Shaping an antibody to a small bacterial cytoplasmic protein

A tryptophan sits on a helix in the middle of this site, flanked by charged side chains and close to loops that carry phenylalanine and proline. It belongs to our target, a bacterial cytoplasmic protein, and the binder is an antibody Fv. Every structure and binding outcome here is computed rather than measured.

Target sequence: MEALFDPRDLLELAAARMPFGKYRGWLLIDLPEPYVVWFARQGFPEGKLGRMLQALYEIKANGLEALFDPLREPFRPHEKRR

Starting antibody: VH: EVQLVQSGAEVKKPGESLKISCQAFGYNFKRSPMEWIRQMPGQGLEWIGLIYTARSLINYNENFKGQATLSADKSSSTAYLQWSSLKASDTAMYFCARGNLSGTRGGGFAYWGQGTMVTVSS VL: DVVMTQTPLSLPVTPGEPASISCTSGQSLVNDGGNTPLHWYLQKPGQSPKLLIYKGSNRASGVPDRFSGSGSGTDFTLKISRVEAEDVGVYFCSQNLQPPETFGQGTKLEIK

In silico complex, binder last:
């Protein structure tokens, strides 16, 4: 992985949700890998979403999904689930 | 320079099996899926399937499930197509092609191997 | 499977004149991100296919500007503004909206 990861960019990616399509509302980091691969084959959209999806693709290709684990919001005993 | 180099032409008899190779140069082999397409004599292109070695993802055209097997060797950057129990109707030119990543050429097959002619005759 | 239908299947053209090839898909070709997963290839005699147009209207690197792609939804067109002798071969459209990827039957362009 040759791109610099700004910690703020990784945090933003881990919180972002898919704004459209058949997985609308899913966290980007939870998108099924076959979907991400086929979306990449077709071309990601222009702009910020496309850059985040490209970063997600690269992280998955390098087997680095564990980078997201500490960035997920844990369920707390007093917190309602969303 | 991206280049896909396929193994040489083969002449087979019905019932025999096939294994052809496609060696990739000039890019990170595991970053892009490798895909296989065949062309029977005359015209017409048929997608056989896709292998994405980074995540061990393989997706076959249903028409060839049970006949075609895709595999890859990451250490040699080589993809393989195997075909069991060949029939005369499997006579075709077999191509590998690089599955595109998003970017300047997203969506289409920008890079193709030179093709491997497979002739199946009694 | 998404069926791709090309017309005409044979296209004799006088050099210097325009040519047009139609490709119709069995369903709308728009992915979730708004891209059009429709591509055009030229296969010259004895060669592998070569990408001409990707995502409906984008010329691939090295493709002359006499080639253009247009259309949306289910109806797509490849145009050659002035056919040259080097343009002889078989033209294919293809879709990769969903597997299996599928191709049109091909249009053989020939010089009259």
């Amino acid at each position: 992985m040759e791109a610099l990861f700004d910690p703020r960019d990784l945090l933003e990616l881990a919180a972002a949700r898919m704004p459209f399509g058949k997985y609308r509302g899913w966290l980007l980091i939870d998108l099924p890998e076959p979907y991400v691969v086929w979306f990449a084959r077709q071309g990601f959209p222009e702009g910020k979403l496309g850059r985040m999806l490209q970063a997600l693709y690269e992280i998955k290709a390098n087997g680095l999904e564990a980078l997201f684990d500490p960035l997920r919001e844990p369920f707390r005993p007093h917190e309602k689930r969303r | 320079e991206v280049q896909l180099v396929q193994s040489g032409a083969e002449v087979k008899k019905p019932g025999e099996s096939l294994k052809i190779s496609c060696q990739a140069f000039g890019y990170n082999f595991k970053r892009s899926p490798m895909e296989w397409i065949r062309q029977m004599p005359g015209q017409g292109l048929e997608w056989i399937g896709l292998i994405y070695t980074a995540r061990s993802l393989i997706n076959y055209n249903e028409n060839f499930k049970g006949q075609a097997t895709l595999s890859a060797d990451k250490s040699s950057s080589t993809a393989y197509l195997q075909w069991s129990s060949l029939k005369a109707s499997d006579t075709a030119m077999y191509f590998c092609a690089r599955g595109n990543l998003s970017g300047t050429r997203g969506g289409g097959f920008a890079y193709w191997g030179q093709g491997t002619m497979v002739t199946v005759s009694s | 499977d998404v069926v791709m239908t090309q017309t005409p299947l044979s296209l004799p053209v006088t050099p210097g004149e325009p040519a047009s090839i139609s490709c119709t898909s069995g369903q709308s070709l728009v992915n979730d991100g708004g891209n059009t997963p429709l591509h055009w290839y030229l296969q010259k005699p004895g060669q592998s296919p070569k990408l001409l147009i990707y995502k409906g209207s984008n010329r691939a690197s090295g493709v002359p500007d006499r080639f253009s792609g247009s259309g949306s939804g289910t109806d797509f067109t490849l145009k050659i503004s002035r056919v040259e002798a080097e343009d002889v071969g078989v033209y294919f459209c293809s879709q990769n909206l969903q597997p299996p990827e599928t191709f049109g039957q091909g249009t053989k362009l020939e010089i009259k």

Binder residues carry HC (heavy chain) or LC (light chain), and all others are the target's. Numbering is sequential along each chain. A script chooses the edits, and each mutant is built on and compared with the current lead, initially the starting antibody.

1. My guess, from the prediction, is that HC Pro33Lys, HC Leu50Trp, LC Gly33Val and LC Leu97Phe greatly weaken binding. The mutant cannot be placed reliably on the target. In the lead, HC Leu50 in CDR-H2 rests against Trp38, so tryptophan may crowd it. Lysine in CDR-H1 might also repel Arg41, but the edits cannot be separated.

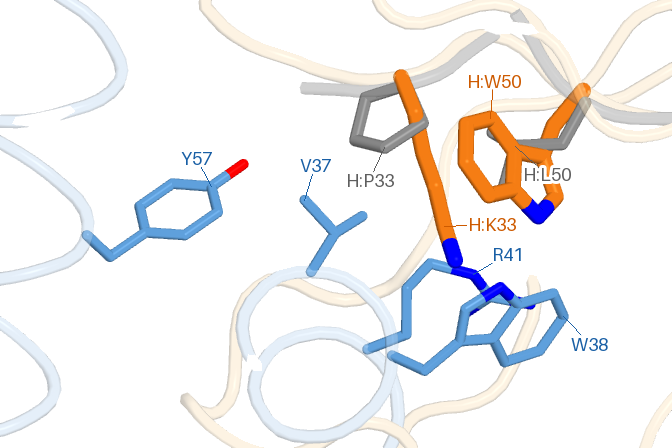
HC Pro33Lys and HC Leu50Trp overlaid on the earlier pose near Val37, Trp38 and Arg41, with old side chains gray, new ones orange and target residues blue. Here and below, any dashes link polar atoms that lie close in one sampled model; only those that persist from model to model count as bonds in the text.

2. LC Asp32His, LC Asn35Leu and LC Glu101Leu, placed in the current lead, shift predicted binding very unfavorably. No dependable pose emerges. In CDR-L1, LC Asp32 hydrogen-bonds to Tyr35 and the Lys22 backbone, and LC Asn35 to the Gly43 backbone. In CDR-L3, LC Glu101 forms a salt bridge with Arg41. Leucine side chains can do neither job, which may explain the loss.

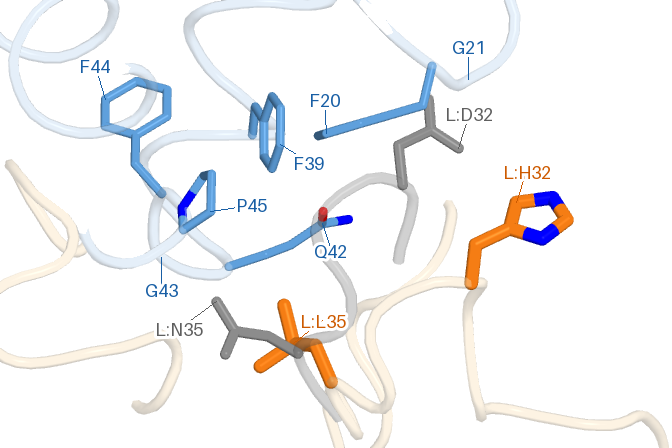
LC Asp32His and LC Asn35Leu overlaid on the earlier pose near Phe20, Gly21 and Gly43.

3. If HC Arg55Lys and HC Ser102Pro are introduced, the predicted verdict is impairment. The CDR-H2 arginine bridges Glu33 and Glu65, whereas the lysine here only grazes Lys60 and Gly63. In CDR-H3, a faint touch on Gln54 disappears. The lost salt bridges are the likelier cost, although lysine keeps the charge needed to make them.

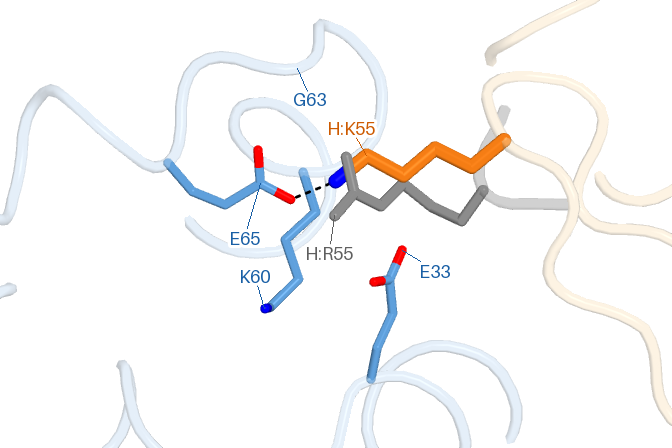
HC Arg55Lys with Glu33, Lys60, Gly63 and Glu65.

4. For HC Leu50Val, HC Arg55Gln and LC Glu101Arg, the forecast is a large regression from the current lead. The model finds no convincing pose. Glutamine removes the positive charge beside Glu33 and Glu65, valine shortens the reach toward Trp38, and arginine puts a like charge where Arg41 had an acidic partner. Any of these could hurt.

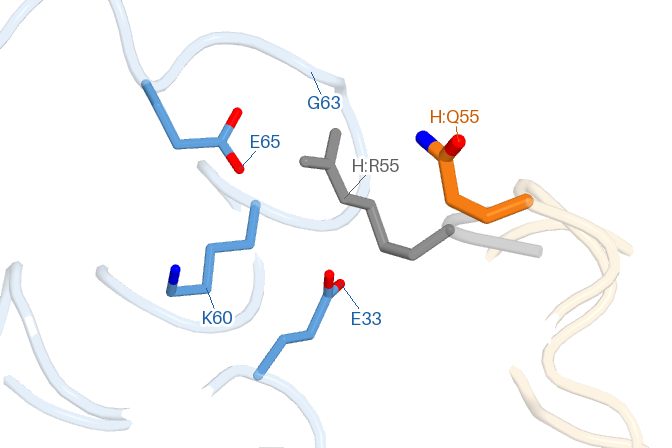
HC Arg55Gln overlaid on the earlier pose near Glu33 and Glu65.

5. I expect HC Ser32Ala, HC Leu50Asp, HC Gly99Leu and LC Pro37Arg to weaken binding severely. Again the pose is uncertain. Aspartate replaces a greasy neighbor of Trp38 with a charge. Larger side chains also arrive at HC Gly99, next to Arg41, and at LC Pro37, which lies against Gln42, so crowding is plausible too.

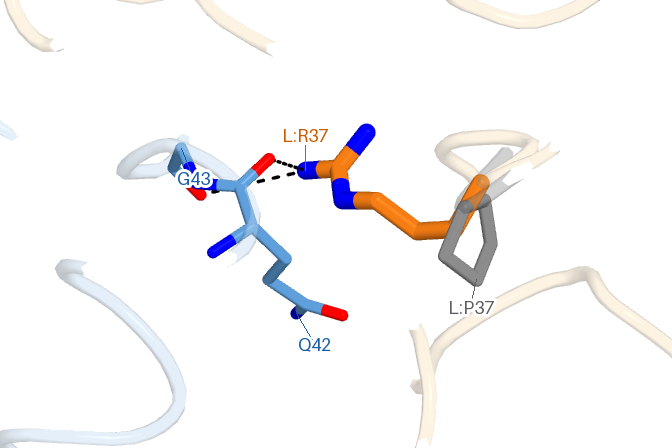
LC Pro37Arg with Gln42 and Gly43.

6. HC Arg31Tyr, HC Ser32Gly and HC Leu101Ile move predicted binding in an unfavorable direction. All three original residues touch Tyr57, from CDR-H1 and CDR-H3, and HC Arg31 also pairs with Glu58. Tyrosine cannot keep that salt bridge, but without a trustworthy pose the cause stays open.

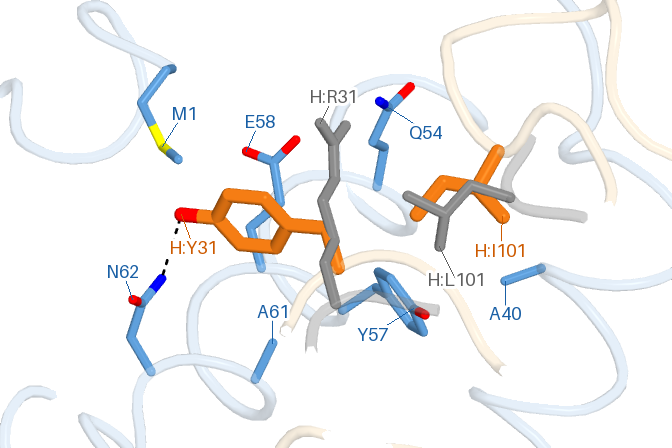
HC Arg31Tyr and HC Leu101Ile with Tyr57, Glu58 and Ala61.

7. With HC Tyr52Trp and HC Arg55Lys, the predicted verdict is improvement. In CDR-H2, tryptophan keeps the tyrosine's contacts with Val37 and Tyr57, extends to Glu33, Lys60 and Ala61, and hydrogen-bonds to Tyr57. This time the lysine holds its salt bridges to Glu33 and Glu65. The broader ring probably fills this helical surface better and may help position the lysine. Both edits enter the current lead.

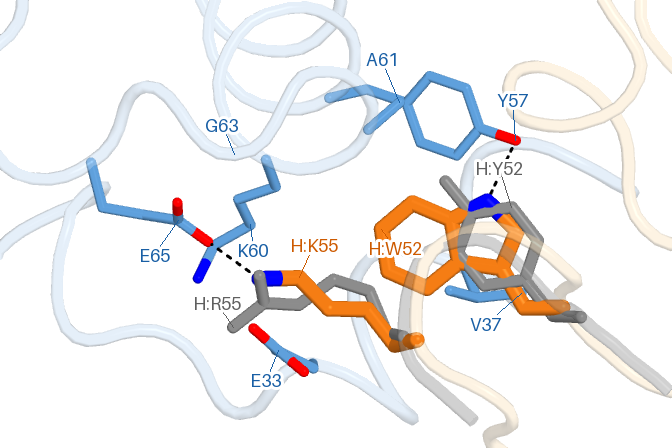
HC Tyr52Trp and HC Arg55Lys with Glu33, Val37, Tyr57, Lys60, Ala61 and Glu65.

8. For HC Ser102Pro, LC Asp32Glu, LC Gly33Phe and LC Pro37Gln, the forecast is an improvement on the current lead. Where glycine only skimmed the target, phenylalanine in CDR-L1 now nestles against Met18, Phe20 and Phe39. Glutamate preserves the hydrogen bond to Tyr35, glutamine reaches Gln42, and the new proline makes no lasting contact. Covering the hydrophobic patch seems the likeliest gain, though no edit is tested alone. All four are kept.

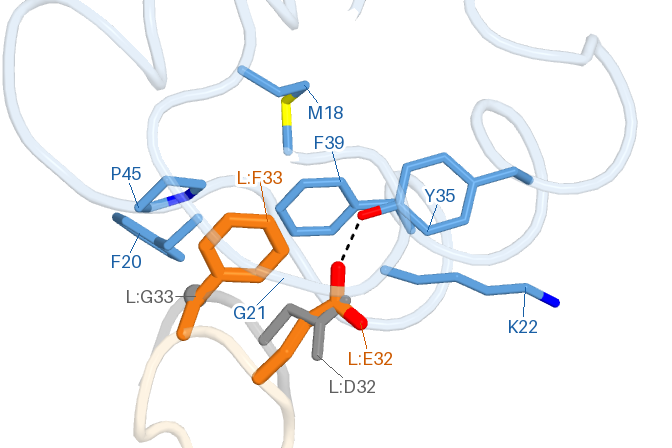
LC Asp32Glu and LC Gly33Phe with Met18, Phe20, Tyr35 and Phe39.

9. My guess, from the prediction, is that HC Pro33Ile, HC Arg105Lys and LC Asn35Gln strengthen binding. Isoleucine in CDR-H1 sits against Val37 and Arg41, replacing a proline with only glancing contacts. Lysine in CDR-H3 finds a salt bridge with Glu46, and the longer glutamine restores the hydrogen bond to the Gly43 backbone, lost in mutant 8. Each could contribute, and all three are carried forward.

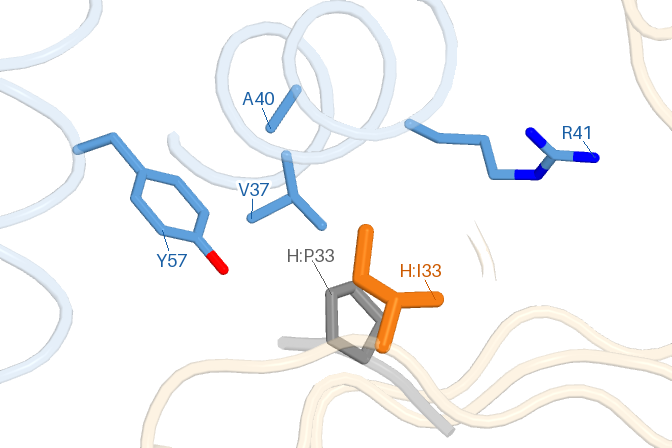
HC Pro33Ile with Val37, Ala40, Arg41 and Tyr57.

10. LC Phe33Leu, LC Asn96Ile and LC Glu101Pro shift predicted binding sharply for the worse. Leucine retains Phe20 and Pro45 but lets go of Met18, Phe39, Leu49 and Leu53. In CDR-L3, isoleucine loses the asparagine's packing with Trp38 and Arg41, and proline gives up the Arg41 salt bridge. The damage is probably shared between the two regions.

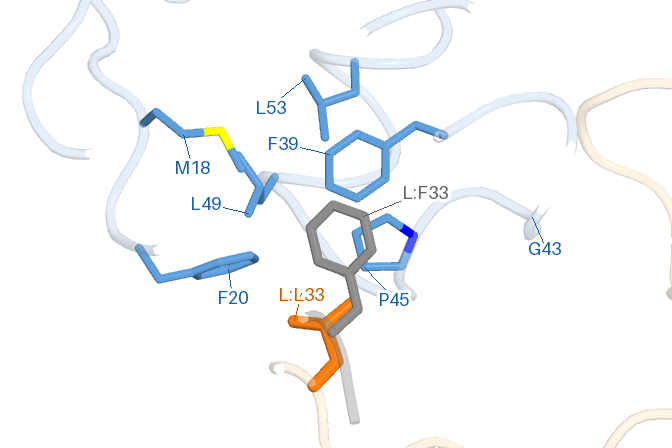
LC Phe33Leu with Met18, Phe20, Phe39, Pro45, Leu49 and Leu53.

11. If HC Ala54Val, HC Gly108Val and LC Asn31Asp go in, the predicted verdict is severe impairment. The valines add no contacts, staying beside Ala61 and Arg41 respectively. Aspartate in CDR-L1 loses the hydrogen bond to Gln42, perhaps because it cannot donate one as asparagine can. CDR-L3 also loses packing around Trp38 and Arg41, suggesting a wider disturbance.

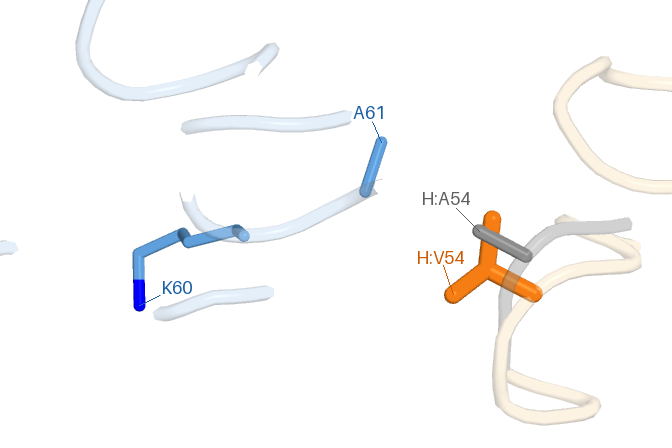
HC Ala54Val with Lys60 and Ala61.

12. For HC Ile33Phe and HC Gly99Tyr, the forecast is a regression. Phenylalanine keeps the contacts with Val37 and Arg41, and tyrosine in CDR-H3 now leans on Arg41 too. However, HC Phe109 and LC Asn96 both lose that arginine, and the latter loses Trp38. The added rings may simply displace useful neighbors.

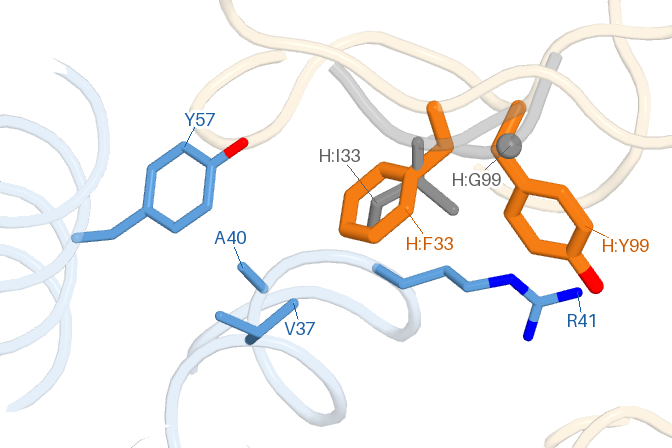
HC Ile33Phe and HC Gly99Tyr with Val37, Ala40 and Arg41.

13. I expect HC Glu35Gln, LC Glu32Lys, LC Leu97Phe and LC Glu101Trp to weaken binding greatly. The antibody adopts a different pose, with the lysine pairing with Asp30 but lying close to positive Arg72, and the tryptophan against Gly63 and Leu64. Both acidic partners of Arg41, HC Glu35 and LC Glu101, are gone, as is the bond to Tyr35. Those losses plausibly unseat the original arrangement.

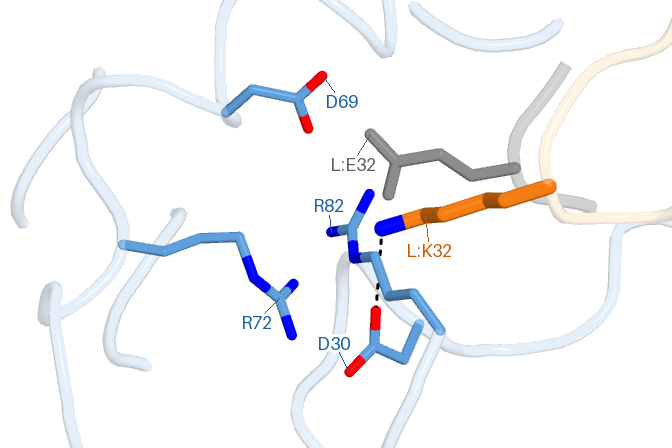
LC Glu32Lys, with the old binder overlaid on the new pose, near Asp30, Asp69 and Arg72.

14. HC Leu57Tyr and LC Gln98Glu, added to the current lead, shift predicted binding unfavorably. Tyrosine in CDR-H2 keeps Pro34 and gains Val37, while glutamate in CDR-L3 drops a light touch on Trp38. Meanwhile HC Ile33 loses Val37 and LC Asn96 loses Trp38. This looks like a poor trade, though the contacts give no clear cause.

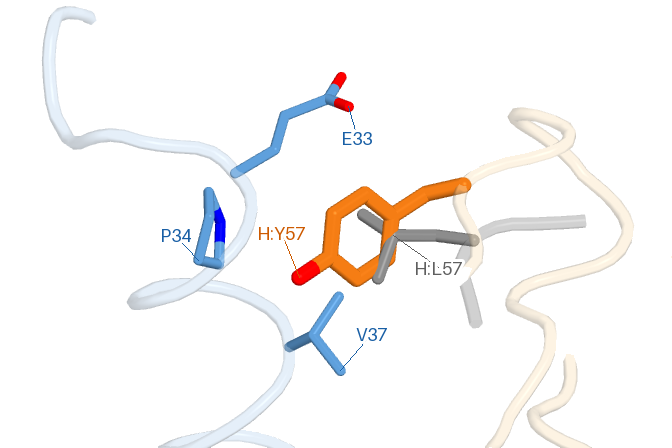
HC Leu57Tyr with Glu33, Pro34 and Val37.

15. With LC Phe33Leu and LC Pro99Ser, the predicted verdict is impairment. Leucine again covers less of the hydrophobic patch, missing Met18, Leu49 and Leu53. Serine in CDR-L3 gives up the proline's contact with Trp38. The setback is milder than in mutant 10, possibly because LC Asn96 and LC Glu101 remain.

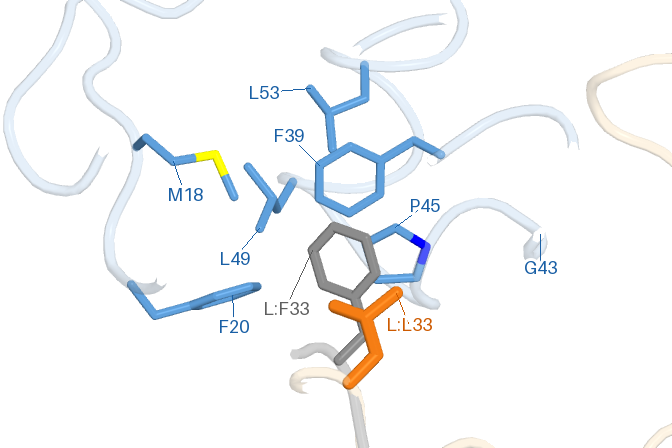
LC Phe33Leu with Met18, Phe20, Phe39, Pro45, Leu49 and Leu53.

16. For HC Arg31Trp, HC Ile33Arg, LC Phe33Val and LC Glu101Arg, the forecast is a large regression. No credible pose is found. The edits remove the partner of Glu58, shrink the side chain on the hydrophobic patch and put arginines at two positions that contact Arg41. Repulsion and lost packing are both reasonable suspects.

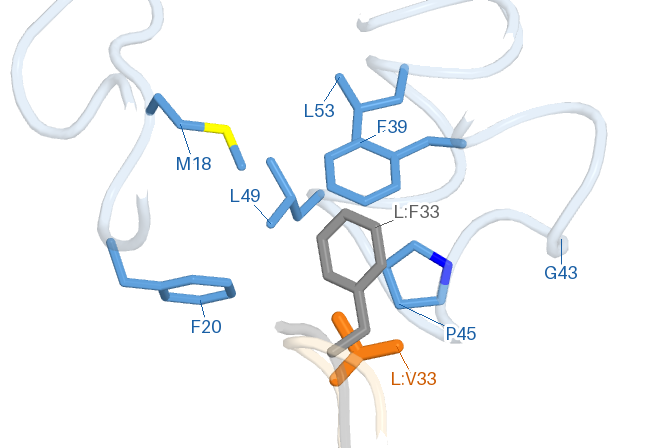
LC Phe33Val overlaid on the earlier pose near Met18, Phe20, Phe39 and Leu53.

17. My guess, from the prediction, is that HC Glu35Asp, HC Ala54Met, HC Leu57Ile and LC Glu32Pro greatly weaken binding. The heavy-chain replacements still reach Arg41, Ala61 and Pro34 respectively. Proline, however, loses the Tyr35 hydrogen bond and the contacts with Gly21 and Phe39, while neighboring LC Phe33 slips off Met18 and Leu53. A distorted CDR-L1 is a plausible, unproven cause.

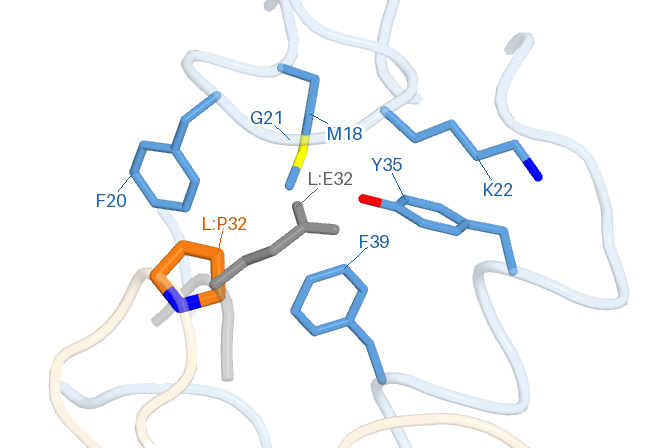
LC Glu32Pro with Phe20, Gly21, Tyr35 and Phe39.

The best design overall is mutant 9, which also carries the edits of mutants 7 and 8. It is predicted to bind far better than the starting antibody, with a confidently modelled interface.

Final antibody: VH: EVQLVQSGAEVKKPGESLKISCQAFGYNFKRSIMEWIRQMPGQGLEWIGLIWTAKSLINYNENFKGQATLSADKSSSTAYLQWSSLKASDTAMYFCARGNLPGTKGGGFAYWGQGTMVTVSS VL: DVVMTQTPLSLPVTPGEPASISCTSGQSLVNEFGQTQLHWYLQKPGQSPKLLIYKGSNRASGVPDRFSGSGSGTDFTLKISRVEAEDVGVYFCSQNLQPPETFGQGTKLEIK

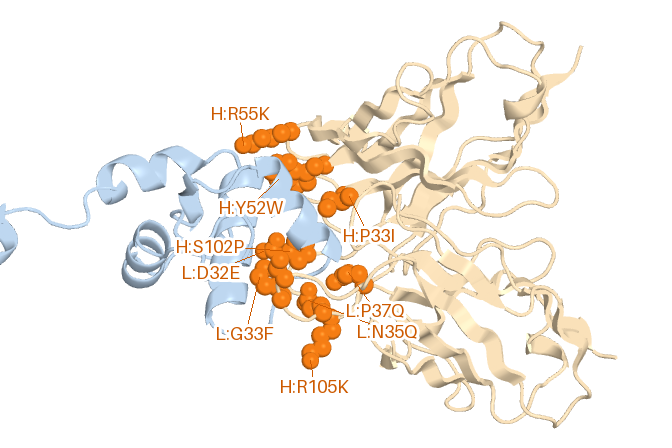
The final complex, with the target pale blue, the binder pale orange and side chains that differ from the start as orange spheres.

So what does this target want? At the center, the predictions favor acidic partners for Arg41 at HC Glu35 and LC Glu101, with the medium-sized HC Ile33 alongside. Trp38 is cradled by nonpolar HC Leu50 and LC Pro99, helped by LC Asn96, and Gln42 takes a hydrogen bond from LC Asn31.

On either side, they favor a large aromatic: HC Trp52 across Val37, Tyr57 and Ala61, and LC Phe33 on the patch around Met18, Phe20 and Phe39. Around the rim, they favor positive side chains, with HC Arg31 facing Glu58, HC Lys55 facing Glu33 and Glu65, and HC Lys105 facing Glu46. Polar LC Glu32 and LC Gln35 supply hydrogen bonds to Tyr35 and the Gly43 backbone.

The predictions disfavor removing the acids around Arg41, adding positive charge or extra bulk beside it, shrinking LC Phe33 and putting proline at LC position 32. Since every mutant combines edits, these preferences are inferences from groups of changes.